# Editing a minibinder against a MoaD/ThiS family protein

The target is a MoaD/ThiS family protein from a Bacillota bacterium, possibly a single domain of it. Members of this family typically serve as small sulfur carriers.

The site spans a face of the target's β-sheet, adjoining loops and short helical segments, and part of the C-terminal tail. A 91-residue minibinder meets it with helices 1 and 2. All structures here are predictions, and every change in binding is computed from them rather than measured.

Target sequence: MKIEFLGLTRQAAGLVHLELAGVTVADVLQRLLASNPELKSHLFDGGRLRPDICILVNGRNIRYLDGEATPLDDDDTITIFRQVAGGAP

Starting binder: SKEQERQSIEDLIQAAKRAAKKFIKSDDEEDLLAVHDWLELLVINLKRIGQEDKIDDSLDFILKFMKKNGASKKQIKKVKKSMKEVLKENA

Computed backbone of the complex, before any changes:
């Protein structure tokens, strides 16, 4: 499947997208870190996905799916976006 | 940084435009839901950087893009409904 980076993750990755295999979002994230360990600090904090990281599968936020357990097909697109810090809400 | 924040908002605008273009072509409910989710992120992140005053202009920009790209009146109405839902949910 295609992994697309937006916002700060795009700048940190130095890539617009890449191709990876995986059966769930969690599986793809682990494979992403294995091949791109420089992304660890940008995506994870203490071994867990940073709370300001948003992940979408085919444009659908995984919060509306099965979260990191969301199953994936080979033709899916995963988008990773780190929300901007900004001021307090 | 302010430049990184501006670039992140631009990325969200472009993502919403791509999702809208896909919806125009497919007229599929899943593609409309993708438009909703990108618009939701756009609104949330404009608020996070203190640019709530730019939300209406940004949403109008997306509608104008859709009209320019051949969206039907019915498709425009559906996206306007999604925008109202996003704004209501994130008021």

Each mutant is built on, and compared with, the baseline: the best design up to that point. All edits are to the binder.

## 1. L12F

L12, in helix 1, rests against target F81. Swapping it for phenylalanine is predicted to be strongly deleterious, and the baseline stands. The mutant cannot be placed reliably on the target. Both side chains are hydrophobic, so the likely problem is fitting a larger, rigid ring into space suited to leucine.

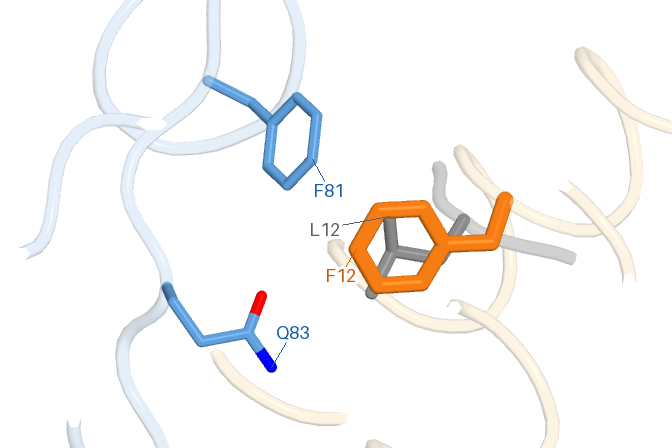
L12F beside target F81 and Q83, with the old side chain gray, the new one orange and target residues blue, as in all close-ups. Here and below, any dashes link polar atoms that lie close in one sampled model; the description keeps to bonds found in a majority of the models.

## 2. A34Q

A34, in helix 2, lies against G59 in a target loop. With glutamine here, predicted affinity decreases sharply, and the edit is dropped. No dependable complex emerges. Glycine lets a helix approach closely, probably leaving room for little more than alanine's methyl group.

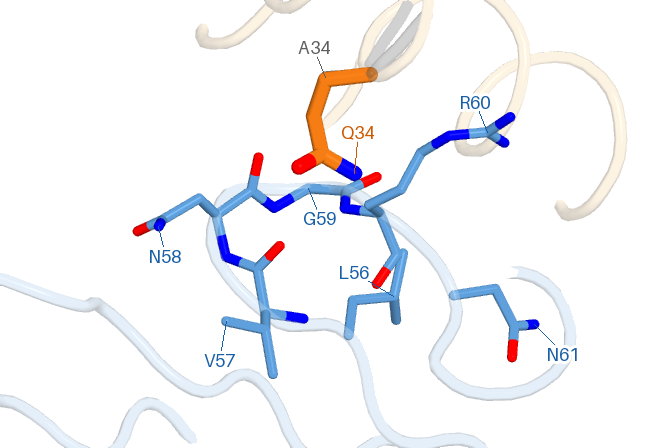
A34Q superposed on the baseline pose, with target residues L56 through R60 and N61.

## 3. Q7M and A34Y

Q7, in helix 1, only grazes target R10 and Q11, while A34 contacts target G59. The pair is predicted to be highly deleterious and is discarded. The binding mode becomes uncertain. Tyrosine crowding the loop would agree with mutant 2, although methionine's share cannot be separated out.

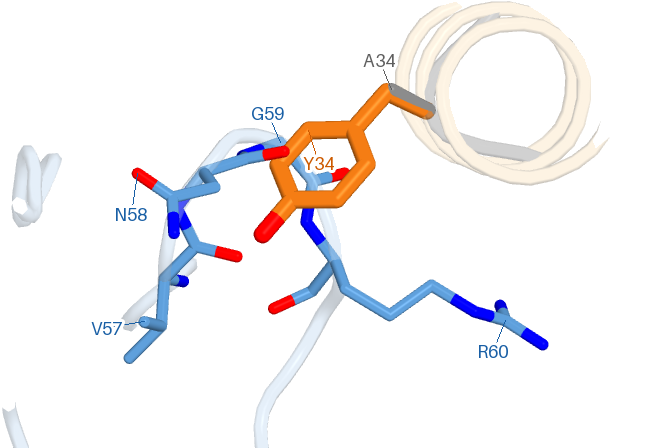
A34Y superposed on the baseline pose, near target V57, N58, G59 and R60.

## 4. L41Y

L41, in helix 2, sits on the target's sheet at C54 and L56. Predicted affinity decreases greatly with tyrosine, so leucine stays. The model finds no convincing arrangement for the two chains. This hydrophobic patch may need leucine's particular shape, which a long ring with a polar tip cannot reproduce.

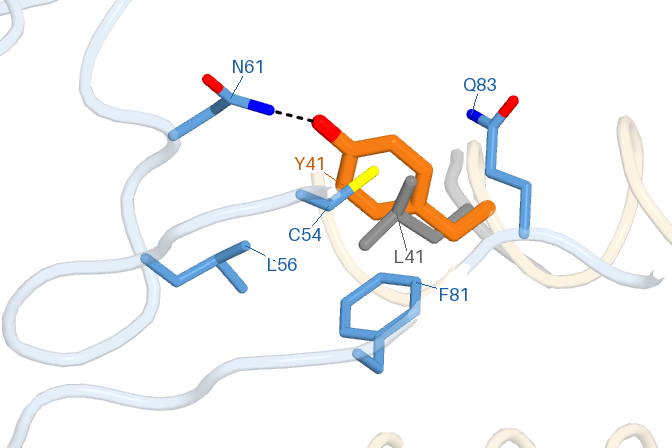
L41Y among target C54, L56, N61, F81 and Q83.

## 5. R48G

R48, in helix 2, leans on Q83 and V84 in the target's tail and hydrogen-bonds to the V84 backbone. Its replacement by glycine is predicted to be beneficial, and this mutant becomes the baseline. G48 gives up those contacts and just brushes target A85 and G86. Removing a long side chain may let the tail settle closer, though such light contact does not fully explain the gain.

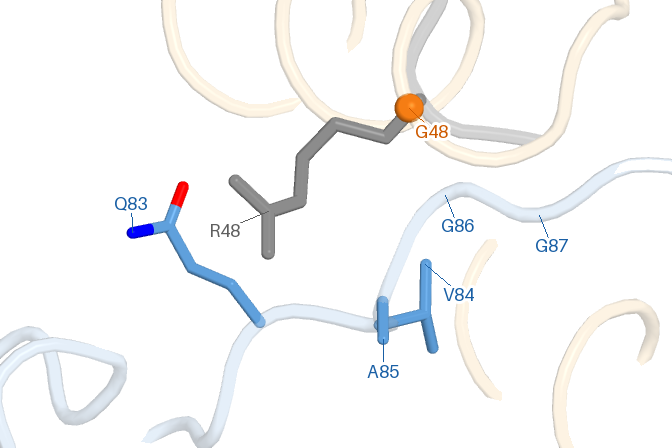
R48G alongside target Q83, V84, A85, G86 and G87.

## 6. A15S and A34E

A15, in helix 1, makes marginal contact with target L6, and A34 abuts target G59. Together the edits bring a large decrease in predicted affinity, and neither is kept. There is no trustworthy pose to inspect. Glutamate may again be too big for position 34, but a polar serine near L6 could also contribute.

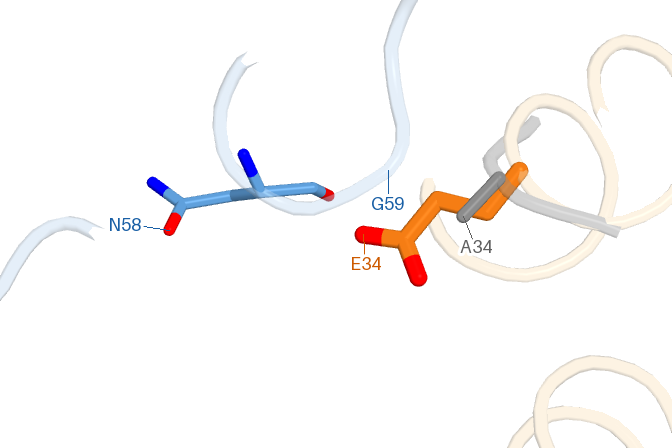
A34E next to target N58 and G59.

## 7. E40I

E40, in helix 2, hydrogen-bonds to target Y64. Isoleucine is predicted to be severely deleterious, leaving the baseline unchanged. The mutant lacks a well-defined binding orientation. A hydrocarbon side chain cannot accept a hydrogen bond from tyrosine's hydroxyl, which may account for the loss.

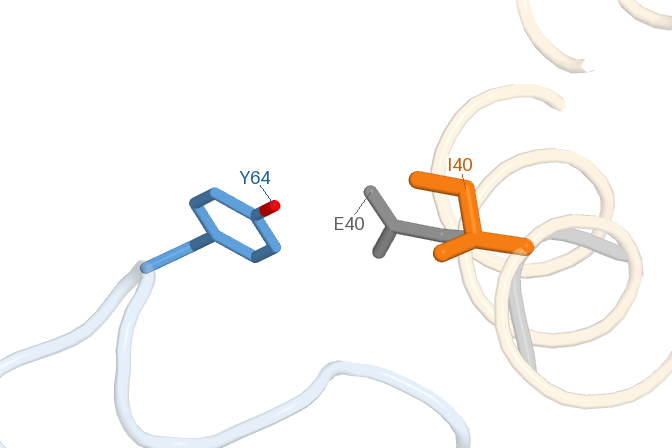
E40I facing target Y64.

## 8. W38Y

W38, in helix 2, covers L6, L56 and T79 on the target's sheet. With tyrosine, predicted affinity increases, and the edit joins R48G in the baseline. Y38 leaves L6, keeps L56, gains contact with G59 and hydrogen-bonds to T79. It probably suits this mixed surface because its ring covers the leucine while its hydroxyl pairs with the threonine.

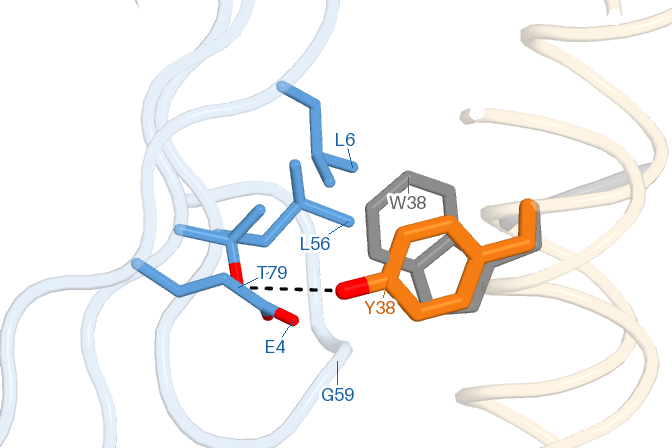
W38Y with target E4, L6, L56, G59 and T79.

## 9. Q7L and L41M

Q7 skims target R10 and Q11, and L41 contacts target C54 and L56. This combination is predicted to be very deleterious and is set aside. Its placement on the target is unreliable. Flexible methionine may fill the patch less well than branched leucine, or L7 may be a poor match for its polar neighbors; the mutant cannot distinguish these.

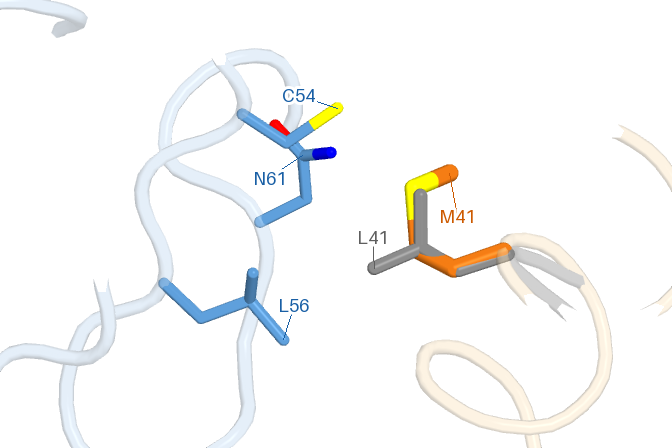
L41M near target C54, L56 and N61.

## 10. Q7E and V35T

Q7 has only slight contact with target R10 and Q11, and V35, in helix 2, has no lasting contact with the target. Predicted affinity increases, so both edits enter the baseline. E7 hydrogen-bonds to Q11, while T35 remains away from the target. The new bond, with a negative charge near R10, is a plausible explanation, but neither edit is tested alone.

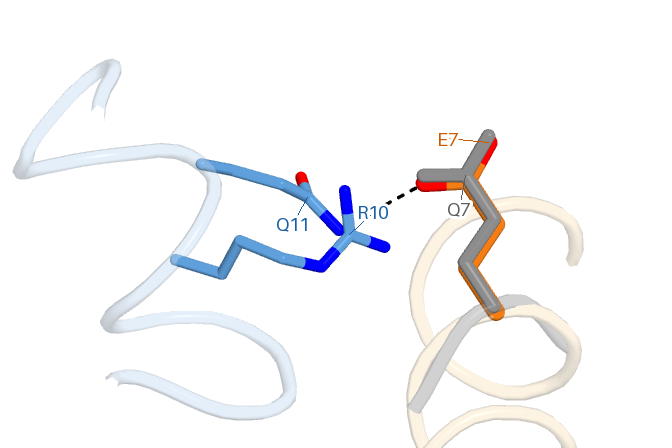
Q7E beside target R10 and Q11.

## 11. A15G and K67R

A15 lightly touches target L6, whereas K67, in helix 3, makes no persistent target contact. The mutant is predicted to be deleterious and is not carried forward. Neither new residue engages the target, and binder Y38 loses both its G59 contact and its hydrogen bond to T79. Glycine may loosen helix 1 and disturb nearby packing, although an effect of R67 cannot be excluded.

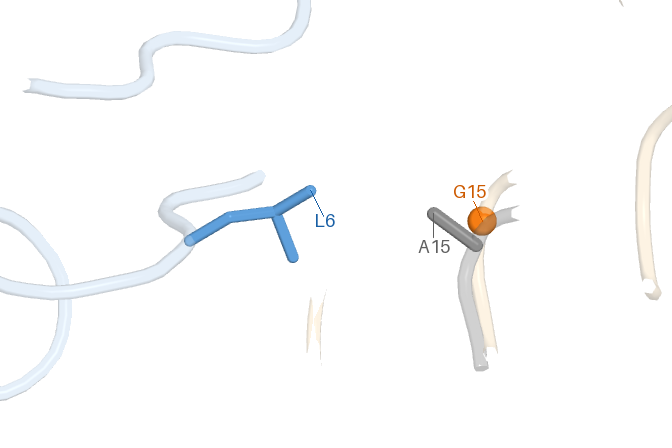
A15G near target L6.

## 12. E40R

E40 supplies the hydrogen bond to target Y64. Changing it to arginine decreases predicted affinity steeply, and glutamate is retained. R40 merely grazes Y64, and in helix 1, binder S8 loses contact with target F81. As with isoleucine, the hydrogen-bond acceptor is gone, which seems the common cause. A positive charge near the target's arginines may add to the cost.

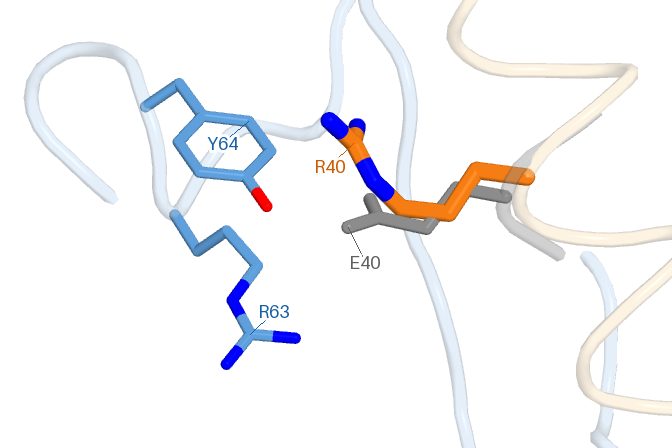
E40R with target R63 and Y64.

## 13. A19K

A19, in helix 1, has no consistent contact with the target. Lysine here is predicted to be neutral, so the baseline keeps alanine. K19 reaches just far enough to brush target N58 and G59. It probably remains mostly in solvent, where it neither adds nor disrupts much.

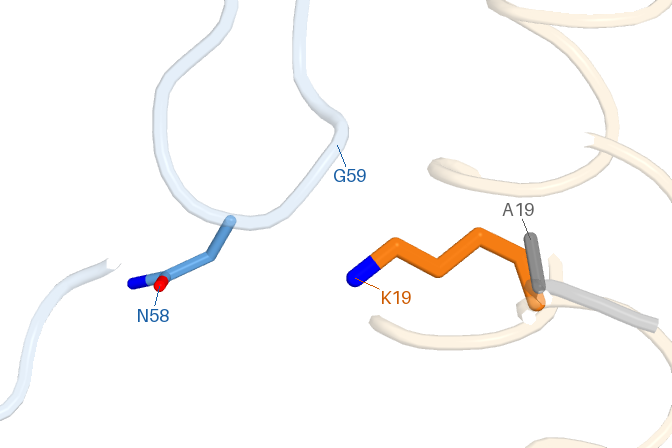
A19K near target N58 and G59.

## 14. E7R and I44L

E7 hydrogen-bonds to target Q11, and I44, in helix 2, sits at the edge of contact with target Q83. Predicted affinity decreases, and both edits are left behind. Neither R7 nor L44 holds a contact with the target. Losing the Q11 bond and placing a positive charge near R10 would fit mutant 10, but L44 may share responsibility.

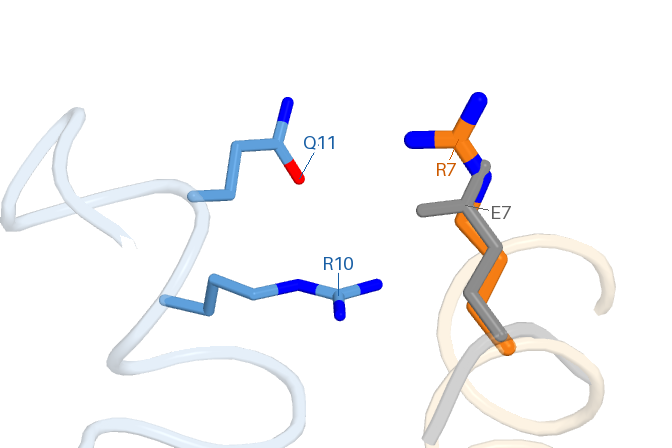
E7R beside target R10 and Q11.

## 15. D11Y and L41N

D11, in helix 1, contacts target L6, hydrogen-bonds to the G7 backbone and forms a salt bridge with R10. L41 lies over target C54 and L56. The predicted effect is strongly deleterious, and the baseline holds. No credible docking results. Either edit could be enough: tyrosine removes the charge that pairs with R10, and asparagine puts a polar amide on a hydrophobic patch.

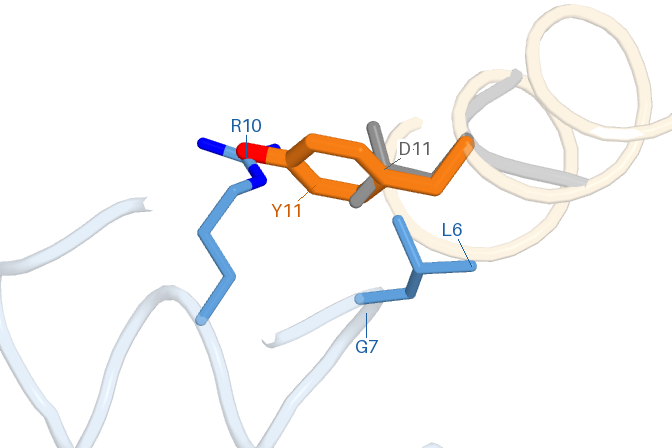
D11Y superposed on the baseline pose, with target L6, G7 and R10.

## 16. E5D and L12F

In helix 1, E5 rests against target V84 and L12 against target F81. Predicted affinity decreases markedly, so this pair is rejected. The model cannot settle on a bound structure. L12F behaves this way on its own in mutant 1 and is the likelier cause, leaving the effect of the shorter aspartate unknown.

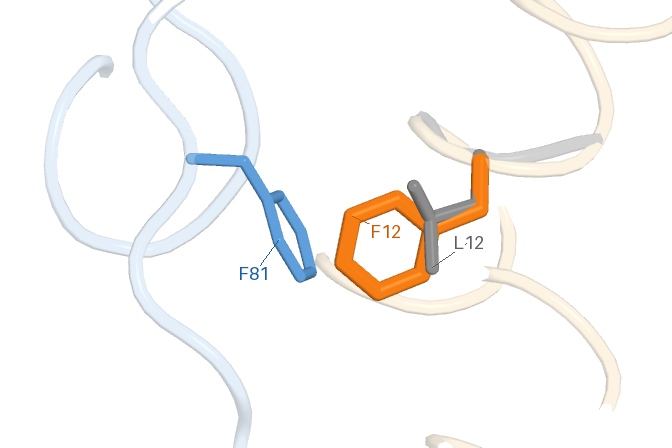
L12F superposed on the baseline pose, beside target F81.

## 17. R18L and E40L

R18, in helix 1, forms a salt bridge with target E4, and E40 hydrogen-bonds to target Y64. The two leucines are predicted to be highly deleterious and are not adopted. The complex is too uncertain for its contacts to be read. Leucine can make neither polar interaction, and mutants 7 and 12 suggest that losing E40 could suffice.

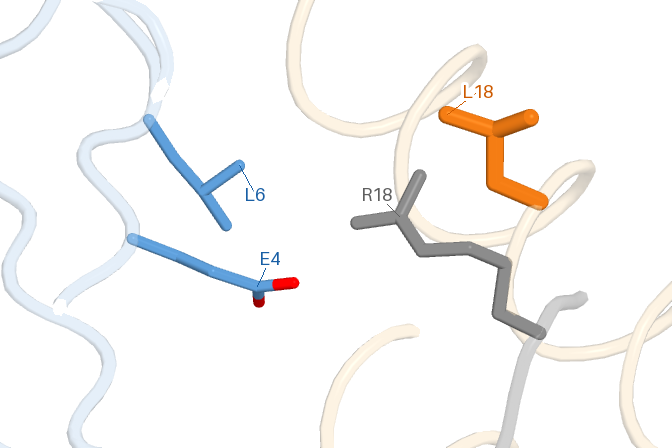
R18L near target E4 and L6.

## The resulting design

The best design is mutant 10, carrying Q7E, V35T, W38Y and R48G. Its predicted affinity is far higher than the starting binder's, and its interface is modelled with confidence. In this complex, G48 makes a backbone-to-backbone hydrogen bond with target G86.

Final binder: SKEQERESIEDLIQAAKRAAKKFIKSDDEEDLLATHDYLELLVINLKGIGQEDKIDDSLDFILKFMKKNGASKKQIKKVKKSMKEVLKENA

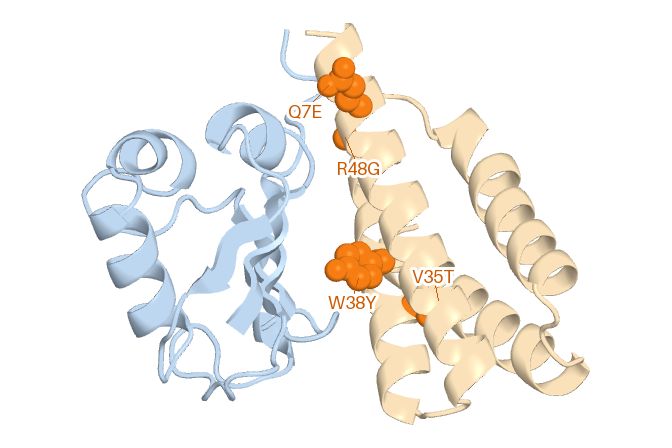
The whole final complex, with the target pale blue, the binder pale orange and side chains that differ from the start as orange spheres.

## What the target wants from a binder

The predictions favor a closely fitted hydrophobic center: binder L12 against target F81, L41 over C54 and L56, and small A34 against G59. At binder position 38, tyrosine is preferred to tryptophan, combining contact with L56 and a hydrogen bond to T79.

Around that center, they favor matched polar groups. Binder E40, paired with target Y64, has the most direct support. Binder D11 with R10, R18 with E4 and E7 with Q11 also look worth keeping, though they are only tested in double edits. Binder D37 forms a salt bridge with target R60 but is never varied.

Along the target's tail, glycine is favored over arginine at binder position 48, with binder E5, N45 and I49 contacting V84.

The predictions argue against aromatic rings at binder positions 12 and 41, larger side chains at 34, and hydrophobic or positive replacements for E40. Less certainly, they also disfavor glycine at 15 and arginine at 7.